# Changing a nanobody against a cupin domain protein

The target is a cupin domain protein from Actinomycetes.

Target sequence: MTTWVLSGDDGRNGLTVARIRVVRPASRRPEDQRVHPGRDWFTVLSGTIELLLGEREVLVHEGEAASFSTMTPHAFGARGGPAEVIAVFDPDGERNHVDA

Starting nanobody, the binder, numbered sequentially along its chain: DVQLVESGGGSVQAGGSLRLSCAASGRTSSIDAMAWFRQAPGKEREFVVAISWSDGSTSYADSVKGRFTISVDNAKDTVYLQMNSLKPEDTAVYYCAAEKKGPPFSPPDYYWGLGTQVTVSS

Predicted starting complex, target first:
């Protein structure tokens, strides 16, 4: 996984925006899933992302997007070859809205 | 670094209650969230519940929603897991875990407790 951070660190309620190249499948082990406050959003620029949300798997194809609470155990990886995404992490997203 | 010490495990009959504690010490300011995982014999470890260190937001596994409640005492750097209406299926070793603050989109980095046994008999 290679990450290019596109946003600055302004030290306030700023979002992290990154371009990410994902080459490996998601780990299926529960301890390899992250849990932290906030909300992620991403859109797939190329390839396919497998998004794991606990025991659920969601395929996100090129041109599609996903948004989820990062307090849900989560991991993502590439399915069927490398994928690239634009991702946004909002550490305060829990207070702004709740989406699946 | 961070050390995690669990307590409160034991044996109880179905329908009973237990309260687990996990005391964190050391560089606790490096913790982003606290979680409980559990592992029953012959099964993979599974997520139970998590709580944000900073704002107290929570996430529960569906199998425990409505029965388990997590809380934090920031003055003592301790999280609690109140387990009510216990079922034999809740029998497992319960592990306290602390996720370190890290860059967004990075792999998880957890500190782990040694675990405490919970046994629920019918």
């Amino acid at each position: 996984m290679t990450t290019w951070v596109l946003s600055g660190d302004d030290g306030r309620n700023g979002l992290t925006v990154a371009r990410i190249r994902v080459v490996r499948p998601a780990s299926r082990r529960p301890e390899d899933q992250r849990v932290h406050p906030g909300r992620d959003w991403f859109t797939v620029l190329s390839g396919t992302i497998e998004l794991l949300l606990g025991e659920r798997e969601v395929l996100v194809h090129e041109g599609e997007a996903a948004s989820f609470s990062t307090m849900t155990p989560h991991a993502f990886g590439a399915r069927g070859g490398p994928a690239e995404v634009i991702a946004v992490f909002d550490p305060d997203g829990e207070r702004n809205h709740v989406d699946a | 670094d961070v050390q995690l010490v669990e307590s409160g495990g034991g044996s109880v009959q179905a329908g009973g209650s237990l309260r687990l504690s996990c005391a964190a010490s050391g560089r606790t300011s490096s913790i982003d969230a606290m979680a409980w995982f559990r592992q029953a014999p012959g099964k993979e470890r599974e997520f139970v519940v998590a709580i944000s260190w900073s704002d107290g937001s929570t996430s529960y596994a569906d199998s425990v929603k409505g029965r388990f409640t997590i809380s934090v005492d920031n003055a003592k750097d301790t999280v609690y897991l109140q387990m009510n209406s216990l079922k034999p299926e809740d029998t497992a070793v319960y592990y306290c875990a602390a996720e370190k603050k890290g860059p967004p989109f990075s792999p998880p980095d957890y500190y782990w407790g040694l675990g405490t046994q919970v046994t629920v008999s019918s």

All structures and binding effects described here are inferred by computation, not observed in experiments.

## 1. Position 33

Problem: What follows from changing the starting binder's A to Y at position 33, in CDR1?

Solution: The change is predicted to diminish binding sharply. A33 only grazes target V35 and H36, and with tyrosine no reliable pose emerges. The large ring probably lacks room. The starting design remains the reference, the best so far.

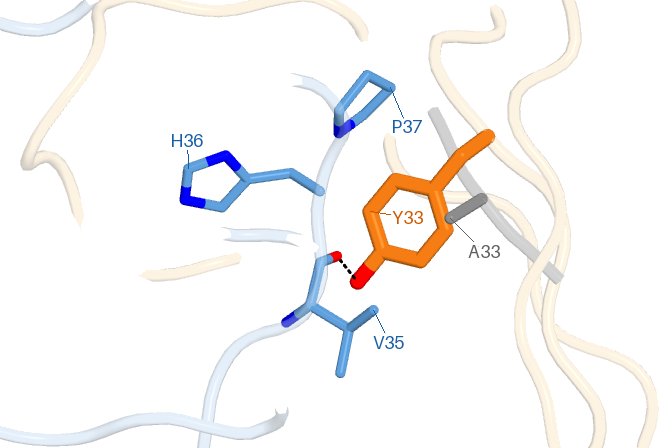
A to Y at position 33 near target V35, H36 and P37, with the old side chain gray, the new one orange and target residues blue. Each close-up shows one of several predicted models, with close polar atoms joined by dashes; the discussion ignores those that don't recur across predictions.

## 2. Position 99

Problem: How does E to Q at position 99, in CDR3, compare?

Solution: It is superior by the score and becomes the reference. The neutral amide keeps the hydrogen bond to the backbone of target V35 but gives up packing and a salt bridge with target R34. Meanwhile, binder D55 and S57 settle against target P37 and M71, and several CDR3 contacts are exchanged or lost. This readjustment may outweigh the salt bridge, though the contacts leave the reason unclear.

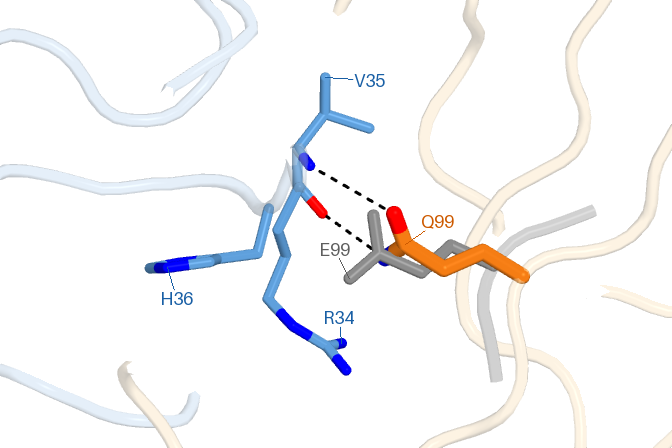
E to Q at position 99 near target R34, V35 and H36.

## 3. Position 54

Problem: Does S to T at position 54, in CDR2, matter?

Solution: Predicted binding is essentially unchanged. Both residues merely brush target P37, so the added methyl group seems to find little to grip. The reference keeps S54.

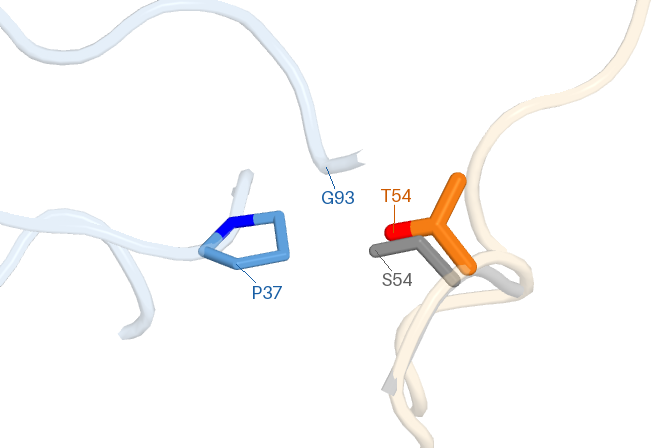
S to T at position 54 near target P37 and G93.

## 4. Positions 54 and 102

Problem: What about S to R at position 54 together with G to S at position 102, in CDR3?

Solution: The pair is predicted to destabilize the complex greatly and is dropped. The original residues only skim target P37 and R34, respectively, and the variant has no dependable pose. Either the long, charged arginine or an altered CDR3 shape could be responsible.

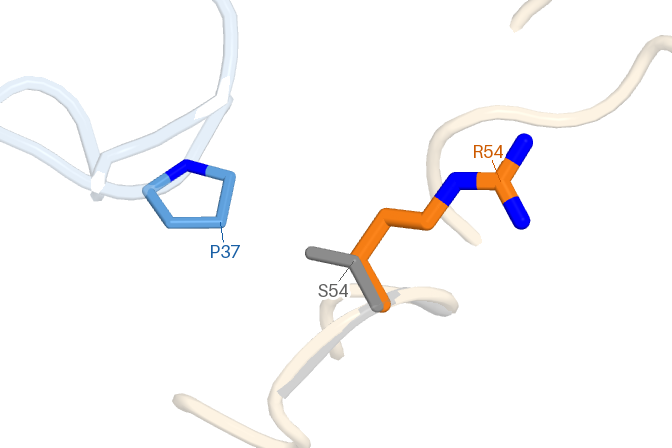
S to R at position 54 near target P37, with the variant overlaid on the earlier design's pose.

## 5. Positions 102 and 106

Problem: How does CDR3 respond to G to R at position 102 plus S to E at position 106?

Solution: Together they are predicted to boost binding, and both enter the reference. Where G102 hardly met target R34, R102 hydrogen-bonds to it through its own backbone, as E106 does in place of S106. Binder P103 regains a similar bond while P107 loses one, and P104 and F105 pick up packing on target T16 and A18. A better-seated loop is plausible, but this variant cannot divide the credit.

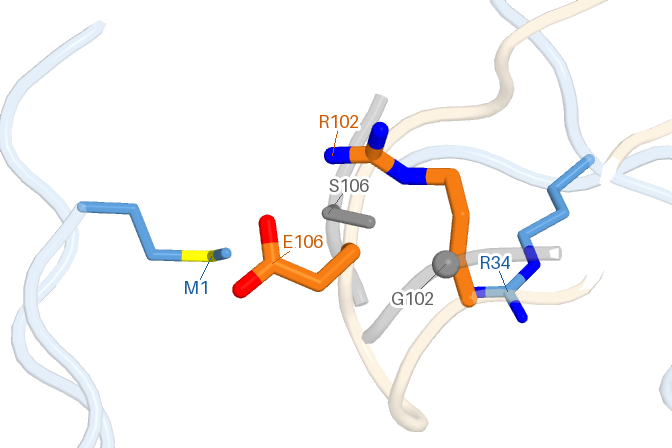
G to R at position 102 and S to E at position 106 near target M1 and R34.

## 6. Positions 105 and 107

Problem: What comes of F to I at position 105 with P to N at position 107, both in CDR3?

Solution: This variant is far inferior by the score, so the reference stands. F105 rests on a largely hydrophobic target patch that includes A18, I20, A87, V88 and F89, while P107 lightly touches target M1 and R34. After the changes, no trustworthy pose is found. Isoleucine may fit the patch poorly, or the loop may need proline's rigidity.

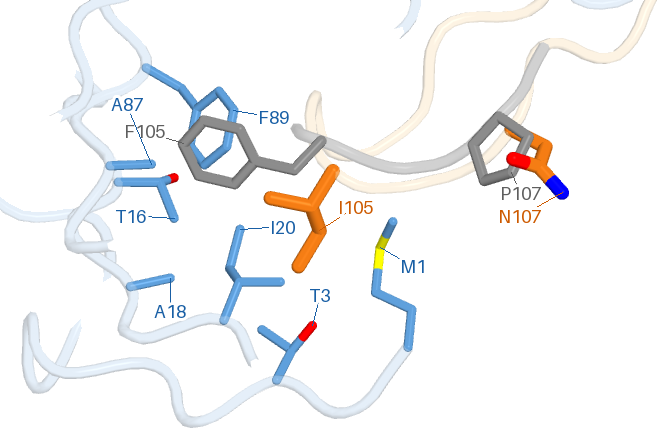
F to I at position 105 and P to N at position 107 near target M1, A18, I20 and F89.

## 7. Positions 99 and 106

Problem: What is the effect of Q to N at position 99 combined with E to S at position 106?

Solution: The combination is predicted to diminish binding severely and is not kept. The shorter N99 still bonds to the backbone of target V35, but S106 lacks the backbone hydrogen bond that E106 made to target R34. Binder Y110 gains a bond to V35, while packing on target P30, T16 and A18 disappears. The loop may sit less snugly, through either change or both.

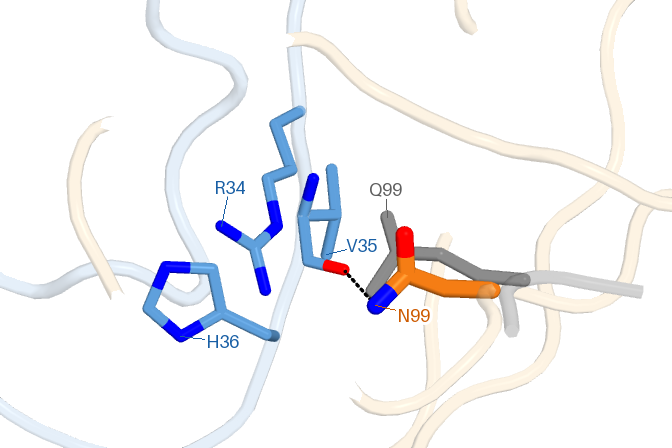
Q to N at position 99 near target R34, V35 and H36.

## 8. Position 32

Problem: What does D to E at binder position 32, in CDR1, do?

Solution: It is predicted to stabilize the complex, and the reference adopts it. Aspartate only grazes target H36 and P37, whereas glutamate forms a salt bridge with target R34. One extra methylene apparently brings the same negative charge within reach of the arginine.

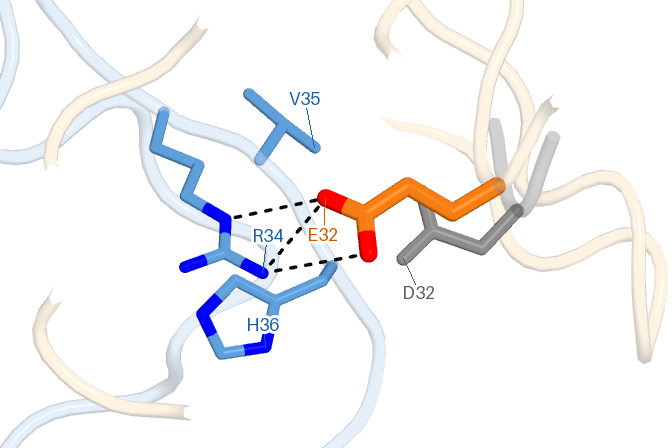
D to E at position 32 near target R34, V35 and H36.

## 9. Position 104

Problem: How does P to H at position 104, in CDR3, fare?

Solution: By the score it is inferior, and proline stays. P104 packs against target T16 and F89. Histidine keeps F89, adds packing on target H36 and D40, and hydrogen-bonds to D40 and, through its backbone, to R34. However, neighboring binder F105 leaves target A18, D40 and V88 while gaining F76. The new polar contacts may not repay that displacement and the loss of proline's stiffness.

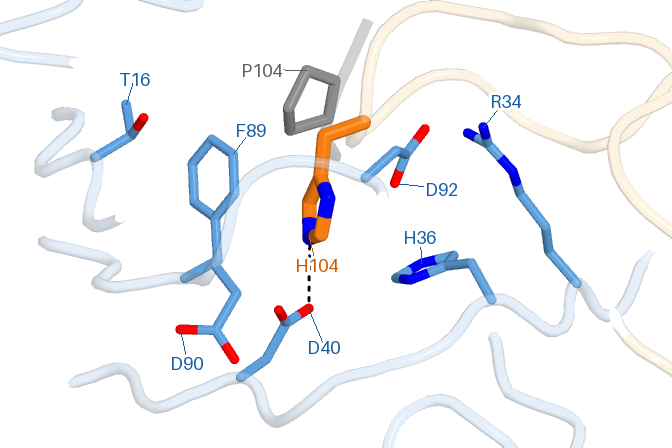
P to H at position 104 near target T16, R34, H36, D40 and F89.

## 10. Position 102

Problem: What if R to G at position 102 restores the starting residue?

Solution: The reversal is predicted to destabilize the complex, so R102 is retained. Its backbone hydrogen bond to target R34 fades to a faint contact. Binder P104 comes off target T16, and F105 moves from target A18 and V88 toward M1 and F76. Arginine thus seems to help hold this version of the loop in place.

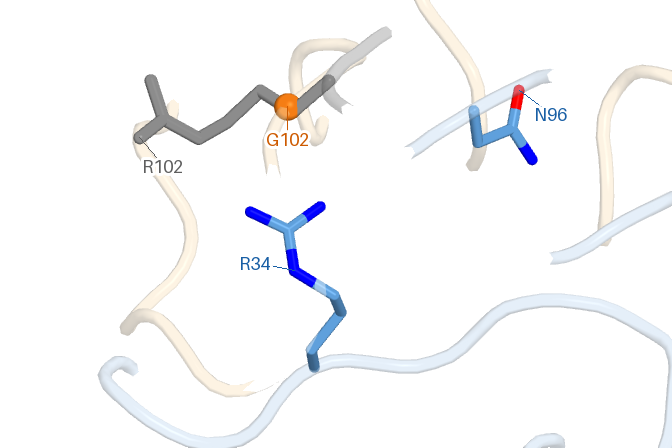
R to G at position 102 near target R34 and N96.

## 11. Position 110

Problem: What results from Y to R at position 110, in CDR3?

Solution: The variant is greatly inferior by the score and is set aside. Y110 packs on target E31 and bonds to the backbone of Q33, while arginine bonds to both backbones but loses the packing. Binder F105 gains target M1 and F76, but binder F37, D55 and S57 lose their hold on target P30, P37 and M71. These scattered losses may outweigh the added bond.

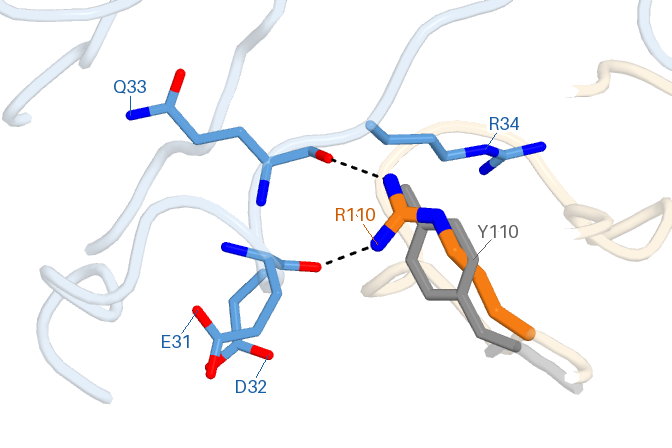
Y to R at position 110 near target E31, D32, Q33 and R34.

## 12. Position 105

Problem: How does F to W at position 105 affect the design?

Solution: Tryptophan is predicted to diminish binding, leaving the reference as it is. Of phenylalanine's partners it keeps only target F89, trading those around A18 and I20 for T3 and V5. Binder P104 also loses target T16. The double ring appears too bulky for the same seat.

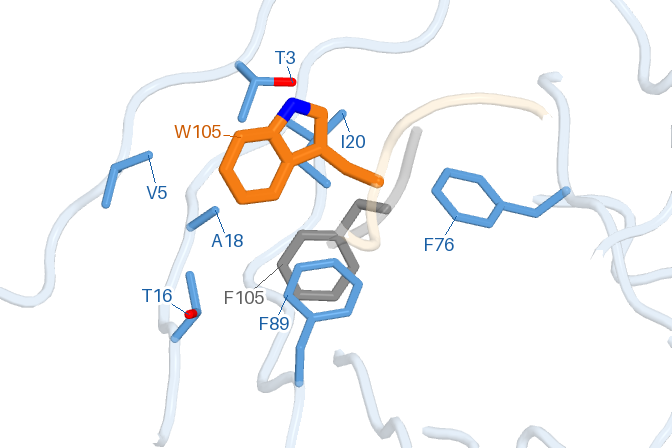
F to W at position 105 near target T3, V5, A18, I20 and F89.

## 13. Position 55

Problem: Does D to I at position 55, in CDR2, make a difference?

Solution: The two designs are about level by the score, and D55 stays. Acidic and hydrophobic side chains both lean on target P37, suggesting that this contact depends little on charge.

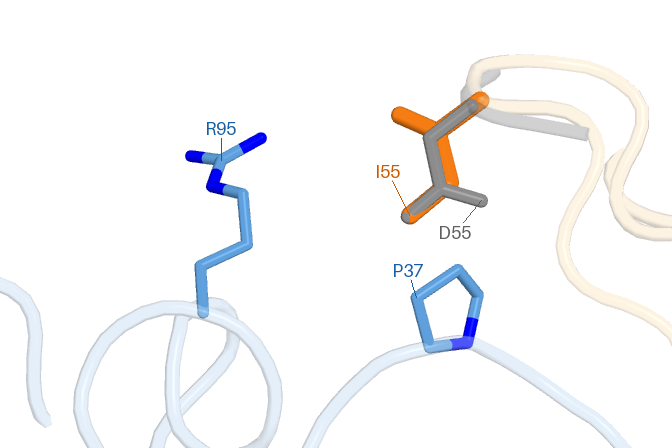
D to I at position 55 near target P37 and R95.

## 14. Position 32

Problem: What happens with E to H at binder position 32?

Solution: A large destabilization of the complex is predicted, so glutamate is kept. E32 forms a salt bridge with target R34, whereas the histidine variant yields no convincing pose. Histidine lacks the negative charge, and its ring may also crowd the site.

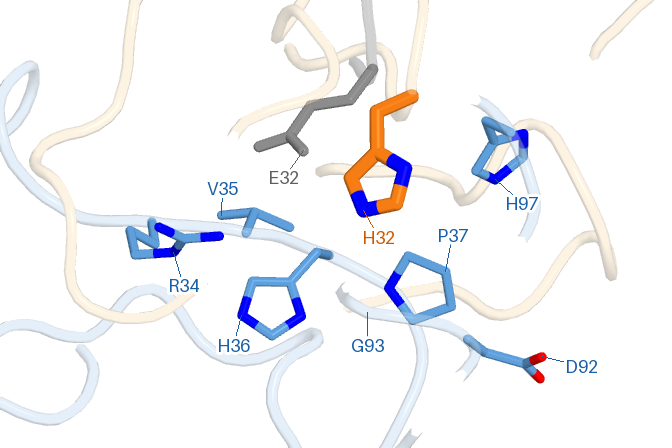
E to H at position 32 near target R34, V35, H36 and P37.

## 15. Positions 102, 105 and 110

Problem: How do R to G at position 102, F to L at position 105 and Y to R at position 110 act together?

Solution: The trio is predicted to boost binding and becomes the reference. G102 gives up its backbone bond to target R34. L105 leaves the target's A18 and I20 area to pack on M1, F76 and F89. R110 bonds to the backbones of target E31 and Q33 and this time also packs on E31. Binder E106 and P107 gain packing on target M1 and D32, while P104 loses T16.

Alone, the changes at 102 and 110 were each unfavorable, and each drew F105 toward M1 and F76. Leucine may suit that shifted loop better, although it is not tested alone.

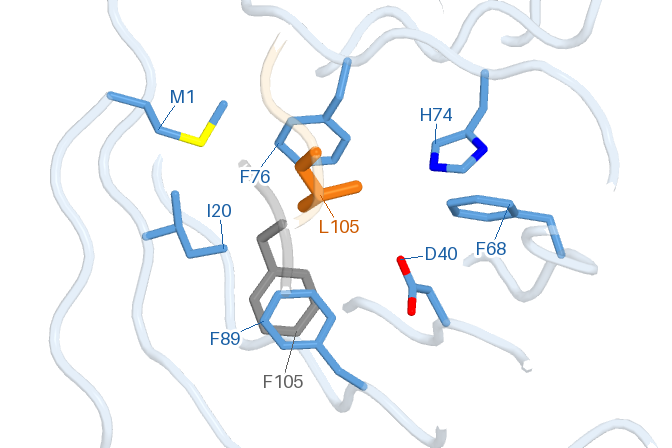
F to L at position 105 near target M1, I20, F76 and F89.

## 16. Position 54

Problem: What does S to N at position 54 bring?

Solution: It is predicted to leave binding much the same, and serine remains. S54 just brushes target P37, and asparagine makes no lasting target contact, consistent with a position at the rim of the interface.

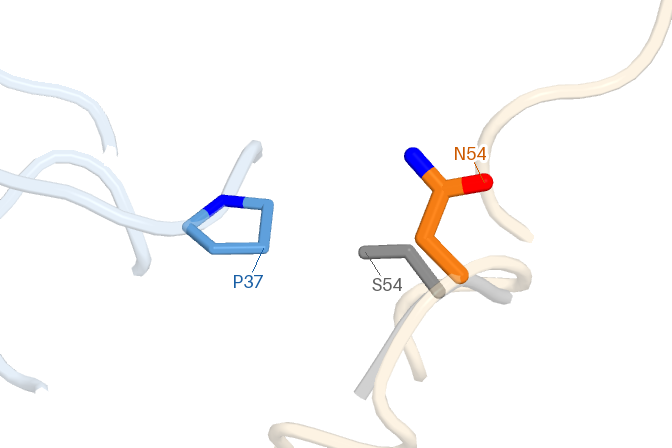
S to N at position 54 near target P37.

## 17. Positions 57 and 102

Problem: What follows from S to W at position 57, in CDR2, with G to W at position 102?

Solution: The pair is far inferior by the score and is discarded. S57 packs on target M71, while W57 also spreads over P37, G38, E94 and R95. W102 meets target F89, where glycine only skimmed R34. But the pose shifts, bringing new framework contacts while breaking the salt bridge from binder E32 to target R34 and the packing of binder F37 and D55. The added bulk probably forces a poorer fit, though neither ring can be singled out.

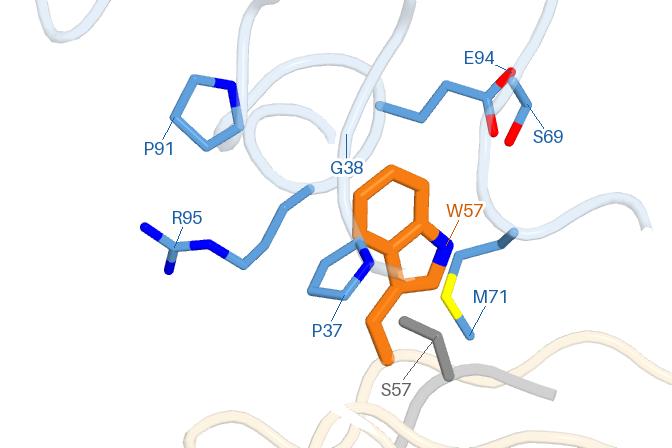
S to W at position 57 near target P37, G38, M71, E94 and R95.

## The final design and what the target wants

Variant 15 is the overall best, far superior to the start by the score, with a confidently predicted interface. It carries E32, Q99, L105, E106 and R110.

Final sequence: DVQLVESGGGSVQAGGSLRLSCAASGRTSSIEAMAWFRQAPGKEREFVVAISWSDGSTSYADSVKGRFTISVDNAKDTVYLQMNSLKPEDTAVYYCAAQKKGPPLEPPDRYWGLGTQVTVSS

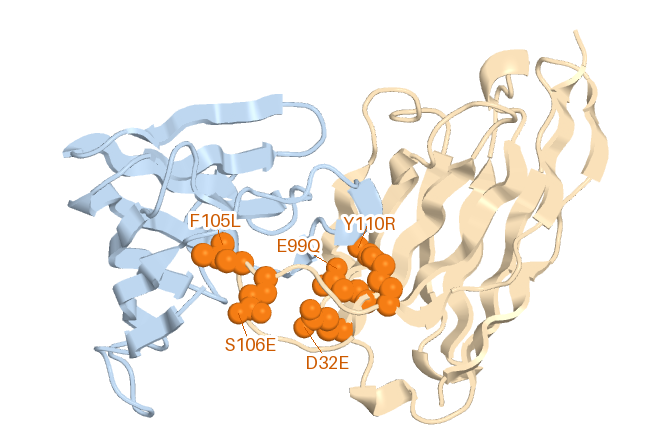
The whole final complex, with the target pale blue, the binder pale orange and side chains that differ from the start as orange spheres.

The predictions favor a binder organized around the target's R34 and V35 strand. Glutamate at binder position 32 supplies the salt bridge to R34, glutamine at 99 bonds to the V35 backbone, and the backbones of P103 and E106 bond to R34. Binder P104 and a medium-sized hydrophobic residue at 105 cover target F89. L105 and R110, which holds target E31 and Q33, are favored as a set with G102.

Around this core, binder F37 and W112 pack on target E31, and F47 on P73. Small binder residues at 50, 52, 57 and 59 fit against target V35, P37 and M71. Position 54 tolerates small polar residues, and 55 accepts aspartate or isoleucine.

The predictions disfavor histidine at binder positions 32 and 104, tyrosine at 33, tryptophan at 105, and paired tryptophans at 57 and 102. Extra contacts are not expected to help when they come at the cost of the existing fit.